The target is a four-helix bundle protein from Cyanophyceae, with this sequence: MGGTPKTALPPQDRAASLTDQIRRSSRSVCANLAEAWRKRRYKAAFVAKLNDCEAEAAETQVWLTFAVKCQYLTVEEVRELYGNYNQILSGLVKMIINPDNWLLD

The starting design is a 63-residue minibinder: MNAKEKVQDDDDFFEEFVERLGGDNASPPAQYMIDFIRLVLEFAKRYERLRDKKEKAERGESN

Predicted structure:
């Protein structure tokens, strides 16, 4: 458990950096969803873009894990957010598995 | 516009996209997509609100 830490950043700056990462990844999920909507003519392209959305969403859950480990939020606070994000991931998987409901003609 | 207004403009951009999908009159598949976008944006806002509340408590007495 070495001391190769972010000793150059105060604890509040590290927490703010993680908040920025979560904000950016959440907006990236939304941008990828908008792009997937434009690709609904072709199932493979639609699903490929939804896979990109899922990867970004999974990264956000990793950031939530770090927030607990770094004590930026309590386990109780993160549990609610984690449940929220599980709904997001579940919905993405439903579209990936059964894309025909969203495809154009 | 300052940084806070830029963040609000980003949310307005996605809400404009939602309206192009049909808004309250969206077809069922479009409505599903709208619900997802709003859920993701709300998640980010909830995280920010929780951090803001905790930062206030860390600085002083806040109930």
């Amino acid at each position: 458990m070495g001391g190769t830490p972010k000793t150059a950043l105060p604890p509040q700056d590290r927490a703010a950096s993680l908040t920025d990462q979560i904000r950016r990844s959440s907006r990236s999920v939304c941008a990828n969803l908008a792009e997937a909507w434009r690709k609904r003519r072709y199932k493979a392209a639609f699903v490929a873009k939804l896979n990109d959305c899922e990867a970004e969403a999974a990264e956000t859950q990793v950031w939530l894990t770090f927030a607990v480990k770094c004590q930026y939020l309590t386990v109780e606070e993160v549990r609610e957010l984690y449940g929220n994000y599980n709904q997001i991931l579940s919905g993405l998987v439903k579209m990936i598995i059964n894309p025909d409901n969203w495809l154009l003609d | 516009m300052n940084a806070k207004e830029k963040v609000q403009d980003d949310d307005d951009f996605f809400e404009e996209f939602v309206e192009r999908l049909g808004g309250d009159n969206a077809s069922p598949p479009a409505q599903y997509m709208i619900d997802f976008i709003r859920l993701v944006l709300e998640f980010a806002k909830r995280y920010e609100r929780l951090r803001d509340k905790k930062e206030k408590a860390e600085r002083g007495e806040s109930n």

The site is mostly helical, and the binder's second helix runs along it. At one end, target Leu33, Trp37, Met95 and Trp102 form a hydrophobic patch. The middle includes target Cys30, Leu81, Tyr85 and Ile88. At the other end, target Tyr72 and Leu73 sit in a loop near Glu77. The binder's first helix adds contacts from target Cys30 to Trp37.

All structures and binding changes here are a computer model's predictions for each variant, not measurements.

## Mutant 1: K54I

K54I lowers predicted affinity. Binder Lys54, late in the second helix, lies against target Tyr72 and Leu73 and forms a salt bridge with Glu77. Isoleucine keeps the loop contacts and reaches target Thr19, but cannot pair with a charge, which may explain the decline. The starting design remains the running best.

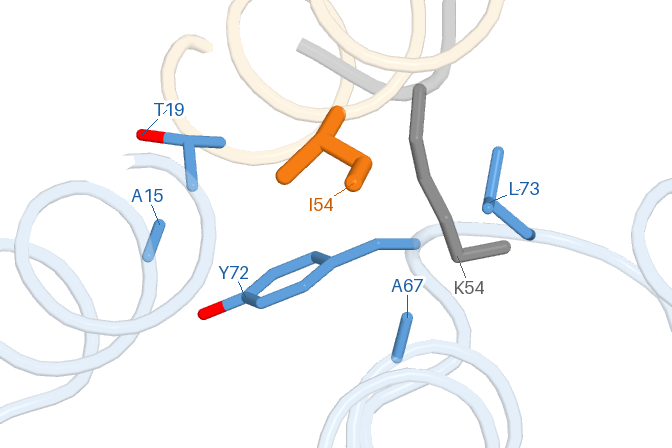
K54I near target Thr19, Tyr72 and Leu73, with the old binder overlaid on the new pose, the old side chain gray, the new orange and target residues blue. Only one of the repeated predictions is pictured each time, with dashes for its possible hydrogen bonds; the text counts only contacts that most of the models share.

## Mutant 2: F14M and M33T

With F14M and M33T, predicted affinity is far lower. Binder Phe14, in the first helix, touches target Cys30 and Ala31, while binder Met33, in the second, meets target Leu33, Trp37 and Met95. The mutant cannot be placed reliably on the target. Short, polar threonine may cover the hydrophobic patch poorly, but either replacement could be responsible.

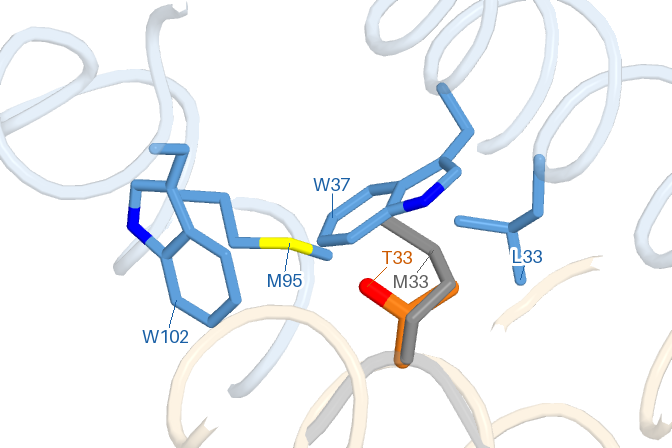
M33T beside target Leu33, Trp37, Met95 and Trp102.

## Mutant 3: M33E and E48I

M33E with E48I also gives much lower predicted affinity. The first puts a charge where the binder faces the hydrophobic patch, and the second removes the glutamate that pairs with target Arg23. Burying an unpaired charge is generally costly, though without a dependable pose this explanation is tentative.

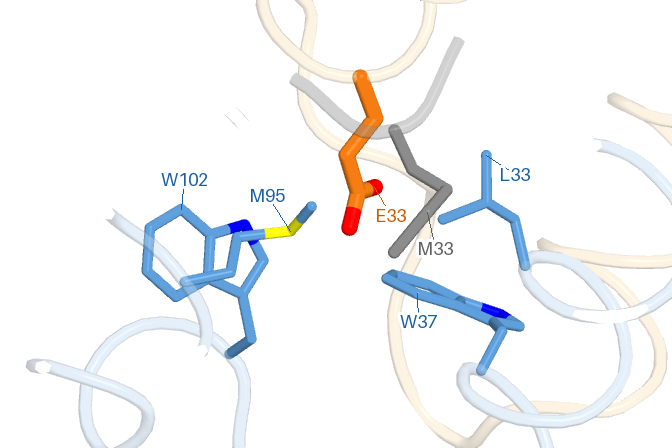
M33E overlaid on the earlier pose, near target Leu33, Trp37 and Met95.

## Mutant 4: M33P and K54Y

Predicted affinity falls steeply with M33P and K54Y. Again the binder's placement is uncertain. Proline can disrupt a helix, and tyrosine lacks the charge that pairs with target Glu77. Mutants 2 to 4, all set aside, suggest that binder Met33 matters, although none changes it alone.

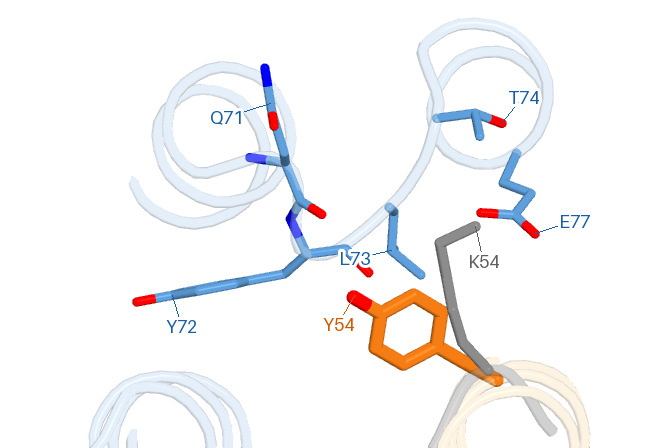
K54Y overlaid on the earlier pose, near target Tyr72, Leu73 and Glu77.

## Mutant 5: F43T

F43T makes predicted affinity far higher and becomes the running best. Binder Phe43, midway along the second helix, contacts target Ile22, Thr60, Leu64, Leu81 and Tyr85. Threonine keeps the last two and hydrogen-bonds to target Asn84. A small polar group may fit where the ring was crowded: touching more residues need not mean fitting better.

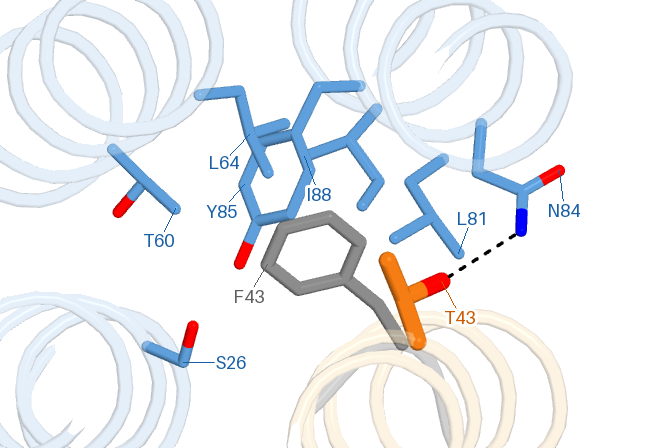
F43T among target Leu64, Leu81, Asn84 and Tyr85.

## Mutant 6: F13S

F13S leaves predicted affinity about the same and is not kept. Neither phenylalanine nor serine at this first-helix position makes a consistent target contact in this comparison, which probably explains why so large a chemical change is tolerated.

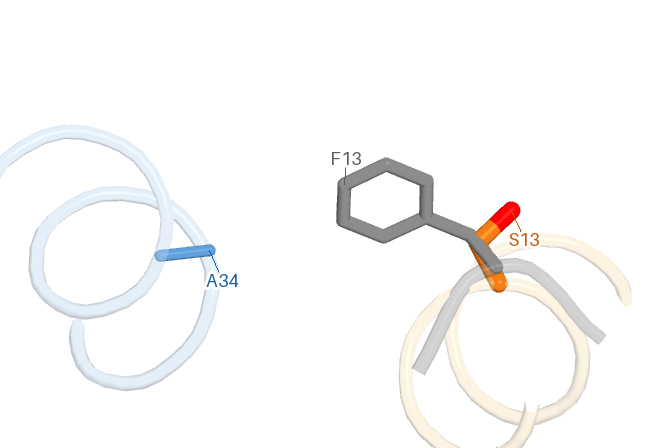
F13S shown with target Ala34.

## Mutant 7: Y47L and R51Y

Together, Y47L and R51Y sharply lower predicted affinity. Binder Tyr47 spans target Thr19, Ile22, Leu64, Ala67, Leu73 and Leu81, of which leucine reaches only Ile22 and Leu81. Binder Arg51 rests on the target loop and hydrogen-bonds to the backbone of Tyr72, whereas tyrosine lies against target Thr19 and Ile22 instead. Both losses plausibly loosen this end, and neither replacement is kept.

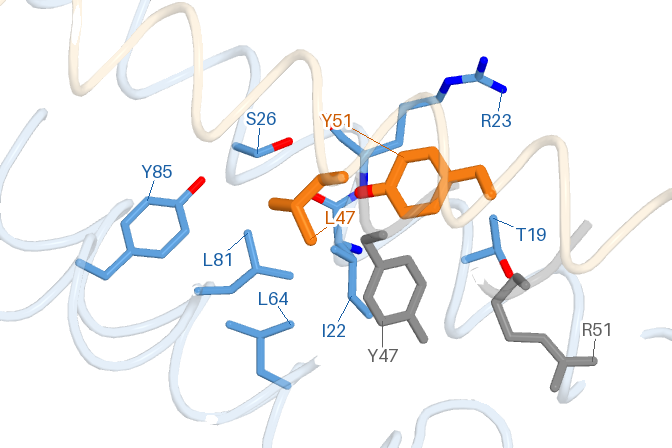
Y47L and R51Y near target Thr19, Ile22, Leu64 and Leu81.

## Mutant 8: L41E

Predicted affinity is essentially unchanged by L41E. Binder Leu41 touches target Cys30, while glutamate finds no lasting partner. The position seems peripheral enough for a charge to stay in water. The running best retains leucine.

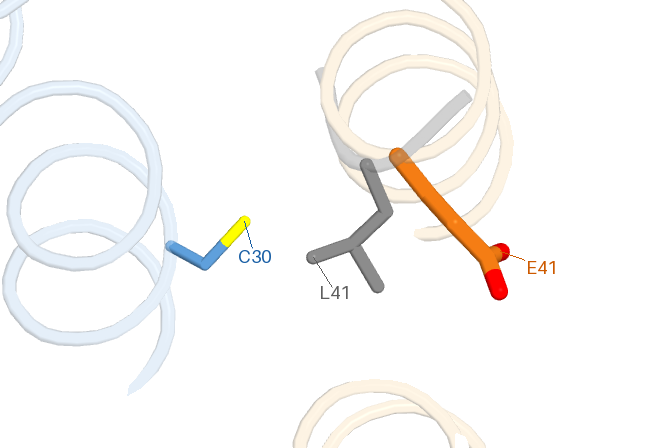
L41E shown with target Cys30.

## Mutant 9: F36I and E48I

F36I and E48I raise predicted affinity, and both carry forward. At binder position 36, isoleucine keeps the ring's contacts with target Leu33 and Gly91 but gives up Ile88 and Leu92. Binder Ile48 lies against target Arg23, replacing a salt bridge.

In the first helix, binder Asp9 now pairs with that arginine, and binder Lys6 with target Asp20. These bridges may compensate, though neither replacement can be credited alone. E48I also appears in mutant 3, which points to M33E as the likelier problem there.

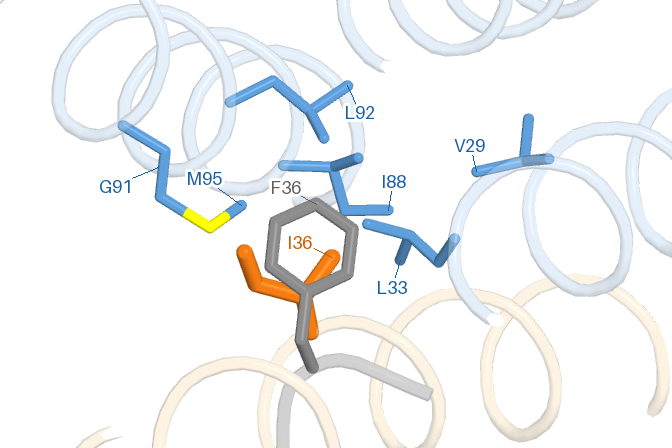
F36I among target Leu33, Ile88, Gly91 and Leu92.

## Mutant 10: A30M

A30M has lower predicted affinity, so alanine stays. Both side chains touch target Trp37 from early in the second helix. In the mutant, however, binder Met33 loses target Phe46, and binder Asp9 loses its bridges to target Arg23 and Arg27. The extra bulk may nudge the binder out of position.

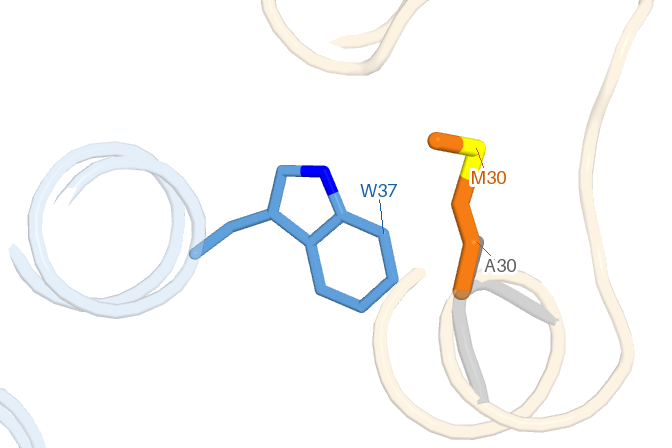
A30M beside target Trp37.

## Mutant 11: P29K

Predicted affinity is higher with P29K, the new running best. Binder Pro29 touches target Trp102 and hydrogen-bonds to it through the binder's backbone. Lysine still lies against that ring but bonds to the backbone of target Asn101. Its long, flexible chain and polar tip may suit this edge of the patch.

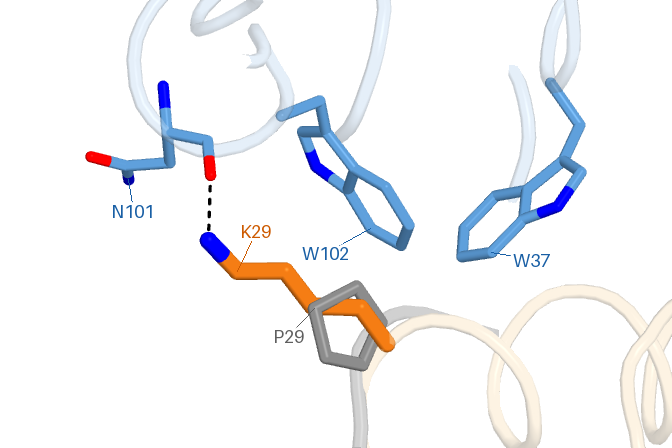
P29K near target Trp37, Asn101 and Trp102.

## Mutant 12: L21K and L50M

The pair L21K and L50M lowers predicted affinity and is dropped. Binder Lys21 touches target Trp37 as leucine does, and binder Met50 keeps target Leu73 and Glu77 while adding Leu81. These local contacts do not explain the decline. A charge beside the hydrophobic patch may contribute, as may the lost hydrogen bond between binder Asp9 and target Arg27.

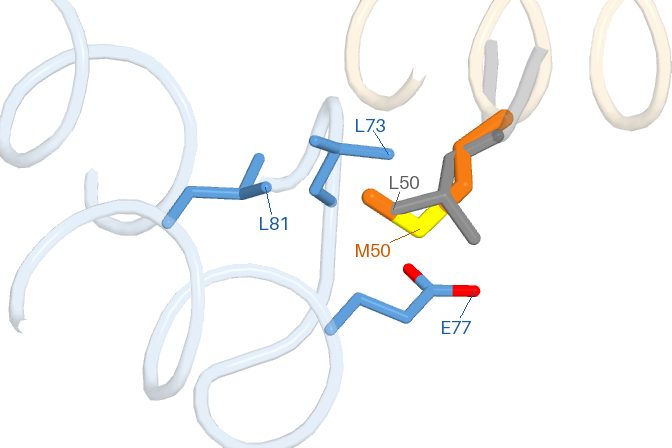
L50M beside target Leu73, Glu77 and Leu81.

## Mutant 13: F17L and R46Y

F17L with R46Y gives higher predicted affinity and takes over as the running best. At binder position 17, leucine keeps target Cys30 but loses Ala34. Binder Tyr46 trades arginine's salt bridge with target Glu80 for a hydrogen bond and close packing, while still touching Leu81. A ring with a hydroxyl may suit this mixed acidic and nonpolar surface, but the two replacements' effects cannot be separated.

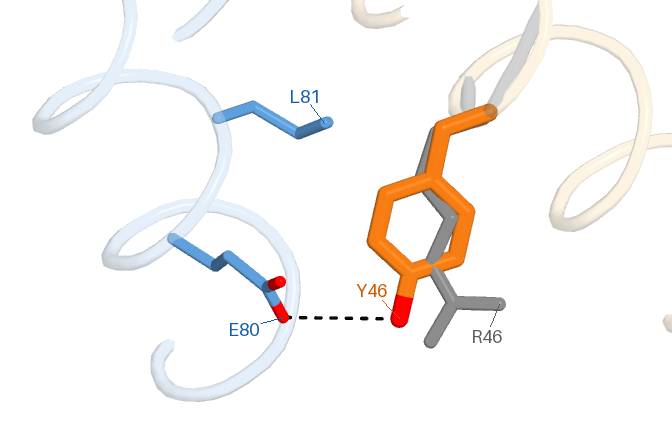
R46Y beside target Glu80 and Leu81.

## Mutant 14: I36V and Y46H

With I36V and Y46H, predicted affinity holds roughly level. Binder Val36 keeps target Leu33 but loses Gly91, and binder His46 keeps target Leu81 but loses Glu80, hydrogen bond included. Those contacts appear dispensable, unless the replacements offset each other. Neither is adopted.

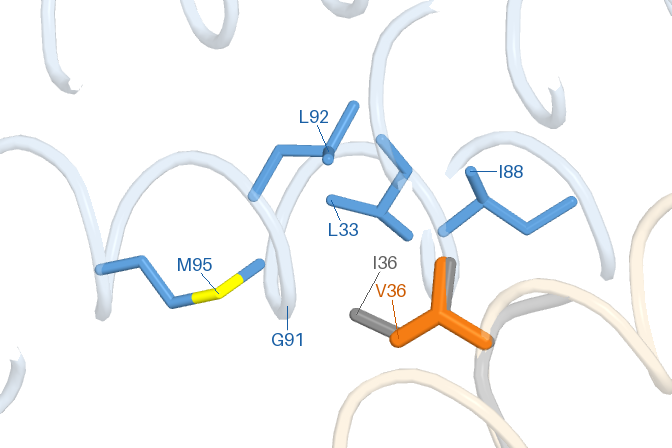
I36V near target Leu33, Ile88 and Gly91.

## Mutant 15: M33F

M33F makes little difference to predicted affinity. Phenylalanine meets the same target residues as methionine: Leu33, Trp37, Phe46, Met95 and Trp102. Set beside the threonine, glutamate and proline mutants, this suggests that the position needs hydrophobic bulk more than methionine specifically. The running best keeps Met33.

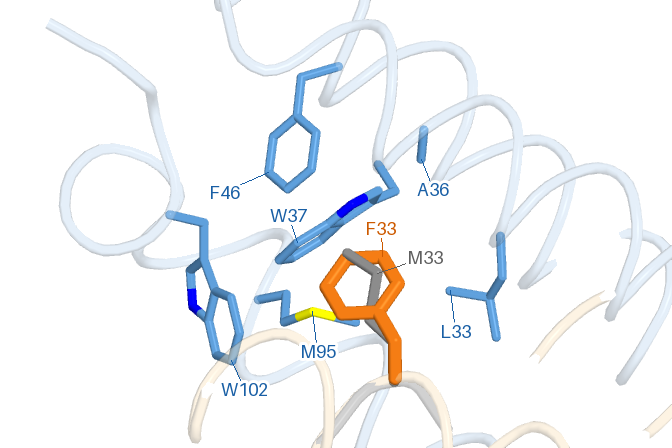
M33F among target Leu33, Trp37, Phe46, Met95 and Trp102.

## Mutant 16: L21M and I48V

Predicted affinity stays about the same with L21M and I48V. Binder Met21 preserves leucine's contacts with target Ala34 and Trp37, and binder Val48 touches target Arg23 as isoleucine does. Similar nonpolar side chains seem to do the same work, and neither replacement carries forward.

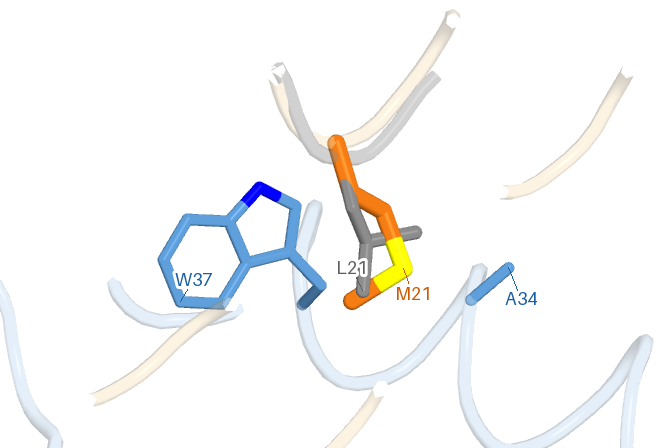
L21M beside target Ala34 and Trp37.

## The final design

Mutant 13 is the overall best, with far higher predicted affinity than the start. It carries F17L, P29K, F36I, F43T, R46Y and E48I.

Its sequence is: MNAKEKVQDDDDFFEELVERLGGDNASPKAQYMIDIIRLVLETAKYYIRLRDKKEKAERGESN

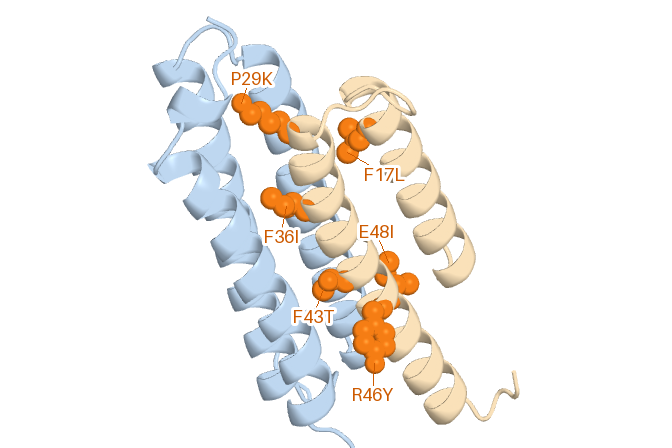
The final complex, with the target pale blue, the binder pale orange and side chains that differ from the start as orange spheres.

## What this target wants

The predictions favor a second helix that holds both ends of the site. At the hydrophobic patch, they favor a large nonpolar residue, methionine or phenylalanine, at binder position 33, with small Ala30 and long Lys29 nearby. At the target loop, they favor binder Tyr47 for broad packing, Arg51 for its bond to the loop backbone, and Lys54 opposite target Glu77.

Between these ends, the clearest preference is for small, polar threonine over phenylalanine at binder position 43, beside target Asn84. Binder Ile36 with Ile48, and Leu17 with Tyr46, are supported only as pairs. In the final model, the first helix adds complementary charges: binder Lys6 meets target Asp20, while binder Asp9 and Asp10 meet target Arg23 and Arg27.

The predictions argue against added bulk at binder position 30 and against losing the positive charge at 54. Less directly, since the evidence comes from double mutants, they disfavor polar residues or proline at 33, lysine at 21 combined with methionine at 50, and shrinking Tyr47 while replacing Arg51.